Mutational analysis of a nanobody against a DUF1127 protein

The target is a DUF1127 domain-containing protein from Amaricoccus, possibly a single domain of it: MAHIISFPASAPSLGLVDRVKKLFADLRLYQATVRELSDLSDRELADLGISRSSIRDIARQSVYAA

The starting nanobody, numbered sequentially like the target, is: QVQLVESGGGLVQAGGSLRLSCAASGSISSANAMGWYRQAPGKQRELVAAITINVILNYADSVKGRFTLSRDNAKNTVYLQMNSLKPEDTAVYYCNVKAGGDYWGQGTQVTVSS

The two are predicted to dock like this:
């Protein structure tokens, strides 16, 4: 087959590398956010409208916009 | 000690914009959270917007899409860009910093006339 694929879908392109980099960056940001919120006292969390049991849900929504 | 200087409040017509700023100085290098609260006459103080070092946490439902919280890490300053202001946004706005302690600004008045 002599056809040249000028933009092959199977190549490990910058698009794939960029998607993997974003996945790890988002995960790191999520974990850091959970850590930062977990370091707050119960009173400090209440001032932010956050319960300690909701920290992971809040962090997930803030990073992933799910 | 942490010192907070708020600015940018004032009188504006409905539909207008204001930008609040809160400059933090002193031992602020490890603030876990920063944000803005507001208190209208006869009402309880309410959270407007909050940010960790890493991410914006939330906005009050009543301000979503109109207010934008941002920070300048080099200046230890947070900004609240308030667009499409409504008379119900009239309140005293307080800066808050949670950095090993709980620190509050003196408040800046925002008045939105119809």

All structures and binding effects described here are computed predictions, not measurements.

The first nanobody mutant, Thr52Asp + Gly101Tyr + Asp102Asn, is predicted to bind worse than the starting design, which remains the baseline. It adds a negative charge to the CDR2 loop and removes one from CDR3. Neither design can be placed reliably on the target, so no contact explains the difference.

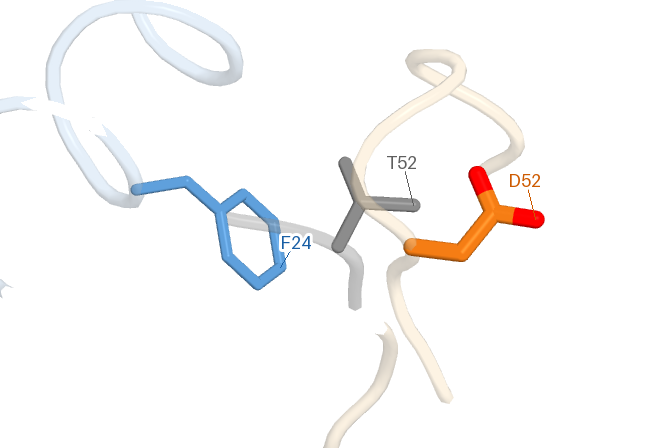
Thr52Asp with target Phe24, the old binder laid onto the new pose, showing the old side chain in gray, the new in orange and the target in blue. These views use one predicted model apiece and draw its polar contacts as dashes; the discussion ignores those that don't recur across predictions.

Lys98Thr, in CDR3, is expected to reduce affinity and is dropped. A long, positively charged side chain becomes short and neutral, but the binding mode is still too uncertain to show why this matters.

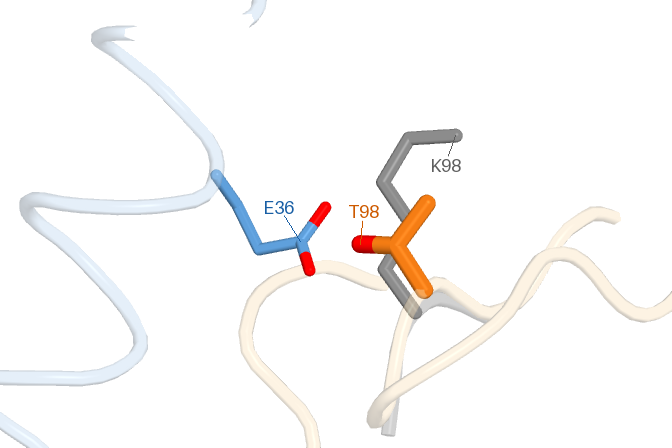
Lys98Thr with target Glu36, the old binder laid onto the new pose.

For Asn54Val + Asn58Leu + Lys98Arg + Gly101Arg, the predicted effect is negative. A more hydrophobic CDR2 and a more basic CDR3 yield no dependable pose to interpret, and the baseline stands.

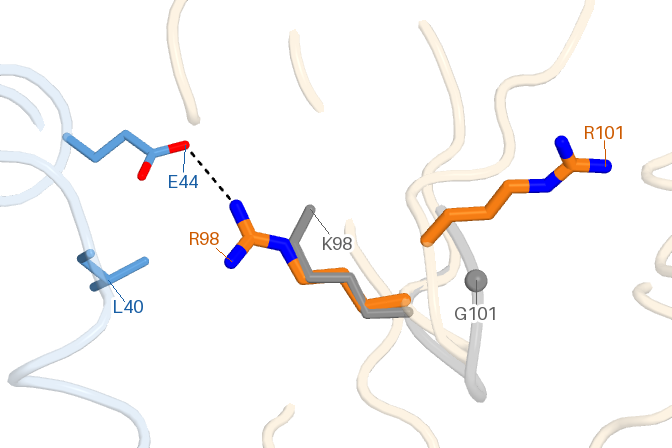
Lys98Arg + Gly101Arg with target Leu40 and Glu44, the old binder laid onto the new pose.

Ala50Gly leaves predicted binding about the same and is not kept. Removing this methyl group at the start of CDR2 does not resolve where the nanobody sits.

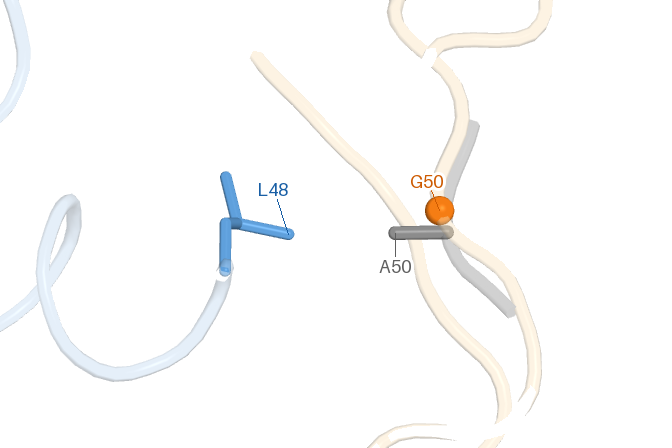
Ala50Gly with target Leu48.

With Ile53Leu + Asn58Lys + Ala99Ser + Gly100Arg, the modelled interface improves, and this mutant becomes the baseline. A well-defined pose now emerges. In CDR2, the backbone of Leu53 hydrogen-bonds to target Glu36, while Lys58 bonds to the backbone of target Leu48 and Gly49, whose carbonyl oxygens would suit its ammonium group. Ser99 and Arg100, in CDR3, make no persistent contact. This points toward CDR2, although no single mutation can be credited.

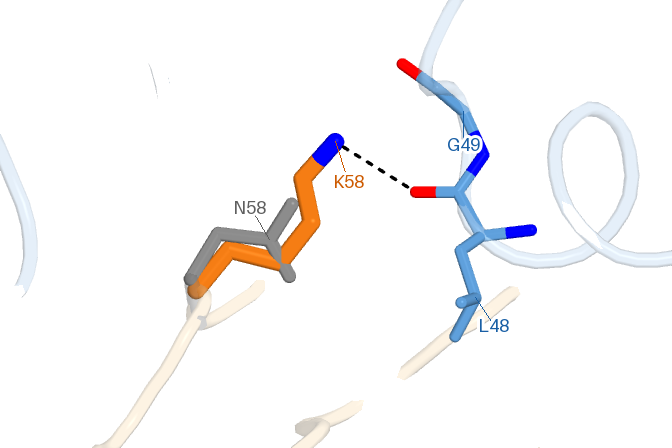
Asn58Lys with target Leu48 and Gly49.

Leu53Ser + Ile56Glu + Leu57Glu + Lys58Tyr is predicted to bind far worse and is discarded. In the baseline, binder Leu57 rests against target Leu37, and the backbones of binder Ile56 and Leu57 bond to target Ser62. The mutant has no reliable pose, plausibly because CDR2 loses three hydrophobic side chains and its lysine while gaining two carboxylates that are costly to bury.

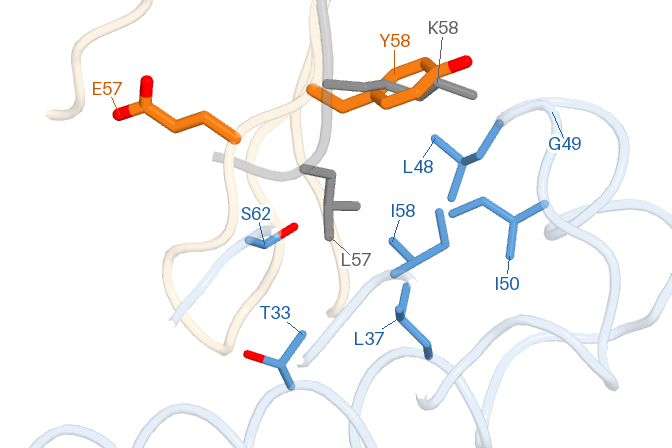
Lys58Tyr + Leu57Glu laid onto the earlier pose, with target Leu37, Leu48, Gly49, Ile50 and Ser62.

The predicted effect of Leu57Phe + Lys58Met + Asp102Val is negative, leaving the baseline unchanged. Valine removes a CDR3 charge that lies unfavorably close to target Glu44 and Asp47, yet the pose becomes uncertain. Any relief may be outweighed in CDR2, where methionine cannot reproduce the lysine's hydrogen bonds and phenylalanine may fit less well than leucine.

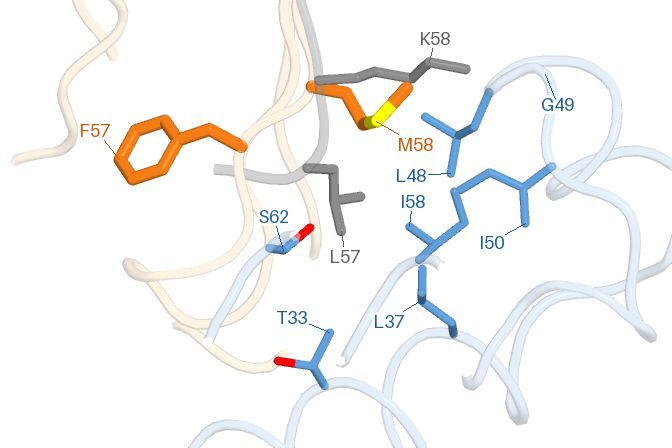
Lys58Met + Leu57Phe laid onto the earlier pose, with target Leu37, Leu48, Gly49, Ile50 and Ser62.

Lys58Arg is roughly neutral for predicted affinity, so lysine stays. Arginine keeps the hydrogen bonds to the backbone of target Leu48 and Gly49 and adds packing against Gly49, while a salt bridge between binder Arg45 and target Asp47 is lost. These changes may offset each other, and either long, basic donor appears to serve here.

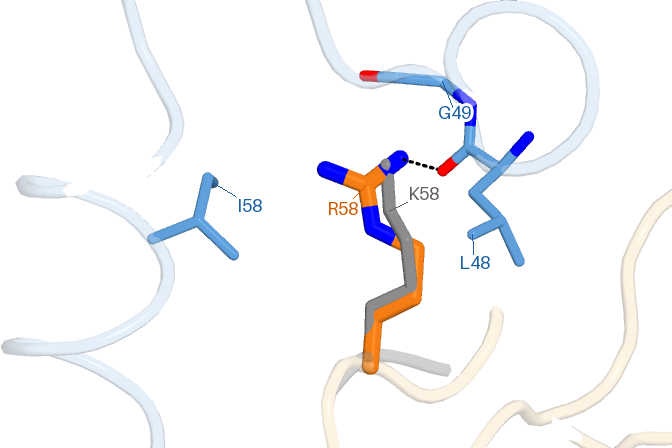
Lys58Arg with target Leu48, Gly49 and Ile58.

Asn32Phe + Leu53Tyr + Gly101Ser + Asp102Val is expected to reduce affinity and is set aside. In the baseline, Asn32 of CDR1 bonds to the backbone of target Glu36 and lies against Glu36 and Leu40, whereas binder Gly101 only grazes target Glu44. The mutant cannot be positioned with confidence. Losing the asparagine's amide and adding two aromatic rings could be responsible, but the four effects cannot be separated.

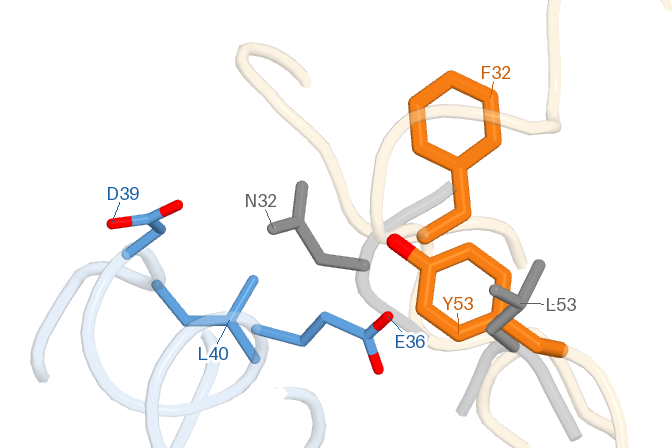
Asn32Phe + Leu53Tyr laid onto the earlier pose, with target Glu36, Asp39 and Leu40.

With Asn32Ser + Thr52Asp + Leu57Tyr + Asp102Ser, the modelled interface deteriorates sharply, and the baseline is retained. Binder Thr52 hydrogen-bonds to target Glu36, so an aspartate there would bring two negative charges together. Serine may also be too short to replace binder Asn32, and tyrosine too bulky to replace Leu57. With no clear pose for the mutant, these remain inferences.

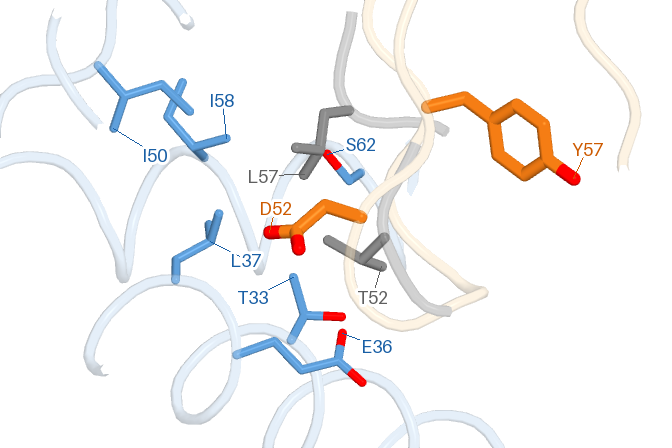
Leu57Tyr + Thr52Asp laid onto the earlier pose, with target Thr33, Glu36, Leu37 and Ser62.

Thr52Ser + Ile56Leu + Gly101Leu has a strongly negative predicted effect and is not carried forward. The pose becomes unreliable, although serine could in principle keep the bond to target Glu36, and leucine the backbone bond to target Ser62. The old contacts offer little explanation, though losing two beta-branched residues and a flexible glycine may reshape the loops.

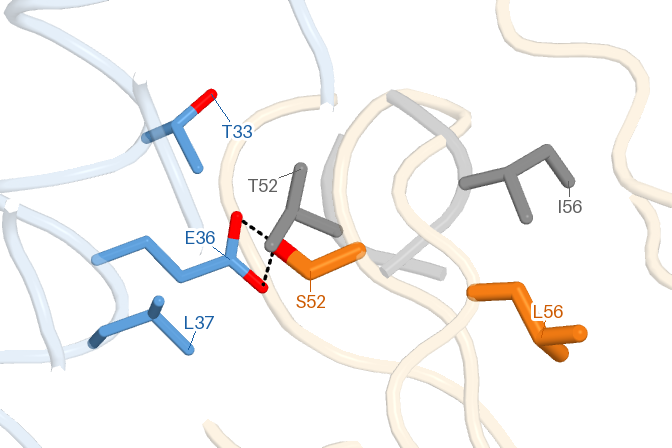
Thr52Ser + Ile56Leu with target Thr33, Glu36 and Leu37.

Thr52Leu is expected to enhance affinity greatly and gives the new baseline. This CDR2 position trades its hydrogen bond to target Glu36 for packing against target Thr33 and Ser62, and the pose shifts. Binder Ala31 now meets target Ala32 and Thr33. Binder Asn32 bonds to the side chain of target Glu36 instead of its backbone and leaves target Leu40, while binder Tyr37 loses its bond to the backbone of target Asp47. A larger nonpolar side chain spanning two helical stretches of the target appears to be worth more than the polar contact it replaces.

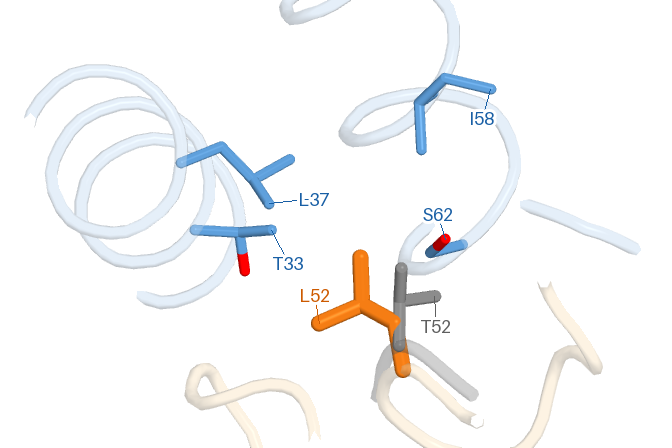
Thr52Leu with target Thr33, Leu37, Ile58 and Ser62, the old binder laid onto the new pose.

The Asn32Tyr mutant is predicted to bind far worse, so asparagine is kept. In the baseline this CDR1 residue both packs against and hydrogen-bonds to target Glu36, whereas tyrosine leaves no trustworthy pose. Together with the phenylalanine and serine mutants, this suggests that the site suits an amide of intermediate size.

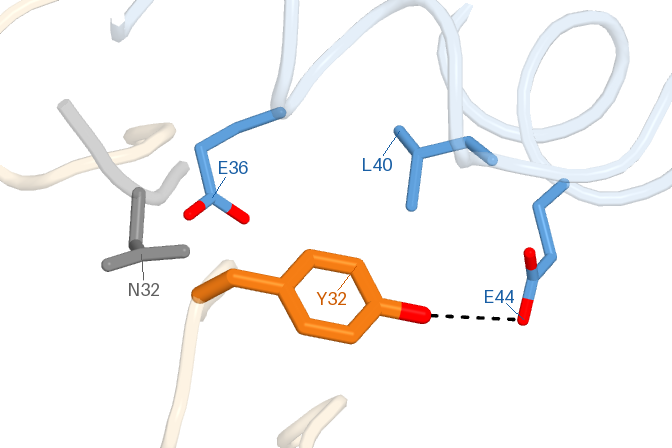
Asn32Tyr with target Glu36, Leu40 and Glu44.

Leu57Gln makes the modelled interface deteriorate severely and is rejected. In the current baseline, binder Leu57 nestles against target Leu48 and Ile50, but glutamine makes no lasting contact, and binder Leu52 exchanges target Ser62 for Leu37. Because glutamine is similar in size but polar, lost hydrophobic packing is the likely cause. The earlier aromatic substitutions, though never tested alone, hint that shape matters too.

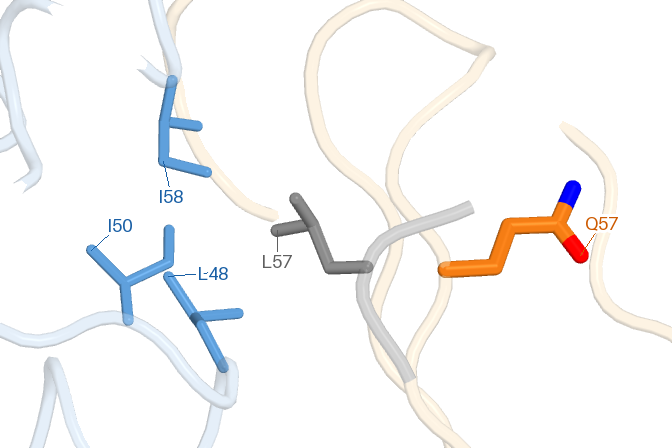
Leu57Gln with target Leu48, Ile50 and Ile58.

For Leu53Phe, the predicted effect is strongly negative, and the baseline holds. Binder Leu53 contacts target Leu29, Ser62 and Val63, whereas phenylalanine keeps Leu29 and swaps the other two for Ala32. As the pose shifts, binder Ala31 moves from target Ala32 and Thr33 to Glu36, and binder Asn32 loses its hydrogen bond. The ring seems to displace the loops, at a cost not repaid by new packing of binder Leu47 on target Leu48 and binder Leu52 on target Leu37.

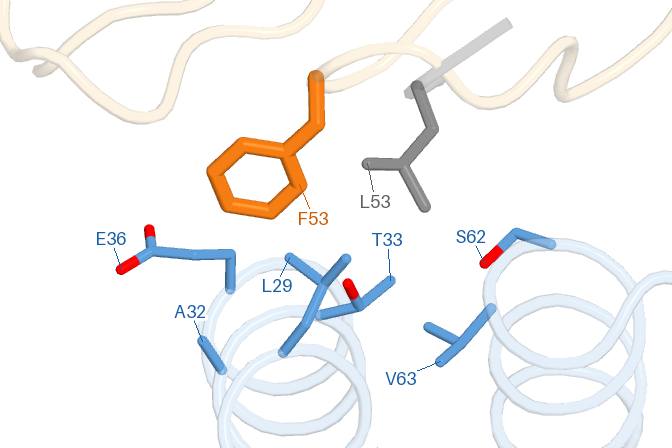
Leu53Phe with target Leu29, Ala32, Thr33, Glu36, Ser62 and Val63.

Ala33Ile + Leu53Ile + Arg100Gln is predicted to bind better and is adopted. In CDR1, Ile33 lightly brushes target Leu37, Leu40 and Leu48, where alanine reaches only Leu48. Binder Ile53, a return to the starting residue, retains only the contact with target Leu29. In CDR3, the packing and salt bridge of Arg100 with target Asp39 give way to a bond from the Gln100 backbone to target Glu36. Elsewhere, binder Lys98 gains packing and a salt bridge with target Glu44, and framework Leu47 meets target Leu48, while binder Asn32 loses its contacts with target Glu36 and binder Tyr37 its hydrogen bond to target Asp47. The net gain cannot be assigned to any one mutation.

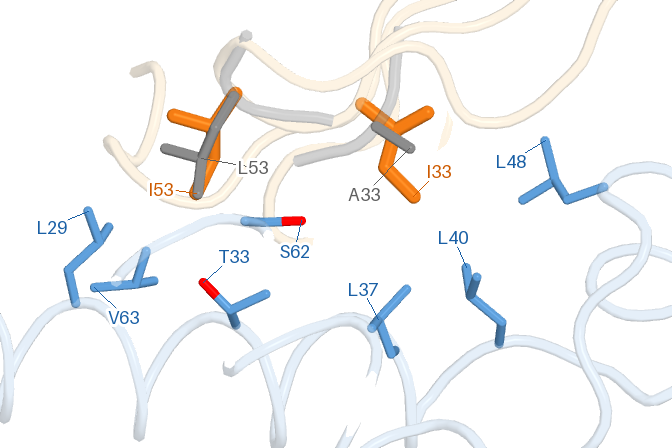
Leu53Ile + Ala33Ile with target Leu29, Leu37, Leu40, Leu48, Ser62 and Val63.

This mutant is the best design overall, with a confidently modelled interface and far better predicted binding than the start. Its net mutations are Ala33Ile + Thr52Leu + Asn58Lys + Ala99Ser + Gly100Gln, and its sequence is: QVQLVESGGGLVQAGGSLRLSCAASGSISSANIMGWYRQAPGKQRELVAAILINVILKYADSVKGRFTLSRDNAKNTVYLQMNSLKPEDTAVYYCNVKSQGDYWGQGTQVTVSS

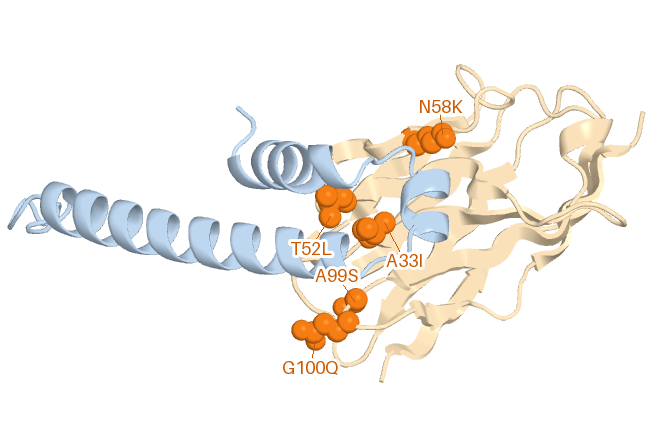
The final complex, with the target in pale blue, the binder in pale orange and side chains that differ from the start as orange spheres.

Against this target, the predictions favor a binder built around an aliphatic CDR2. The clearest evidence supports Leu52 against target Thr33 and Ser62, and Leu57 against target Leu48 and Ile50. Beside them, isoleucine or leucine at position 53 covers target Leu29, and Val55 meets target Ser62. Lysine or arginine suits binder position 58, next to target Leu48. The binder's small Ala31 extends the packing to target Ala32 and Thr33, and its Leu47 adds to that on target Leu48. CDR3 supplies the polar contacts, with a positive Lys98 paired to target Glu44 and the backbones of Ser99 and Gln100 bonded to target Glu36.

The predictions disfavor aromatic rings at binder positions 32 and 53, a polar side chain at 57 and the loss of lysine at 98. Added acids in CDR2 also look unfavorable, though they appear only in combinations. Binder Asp102 remains near the like charge of target Glu44, but every mutant replacing it carries other mutations and is predicted to bind worse, so a benefit from removing that charge is unproven.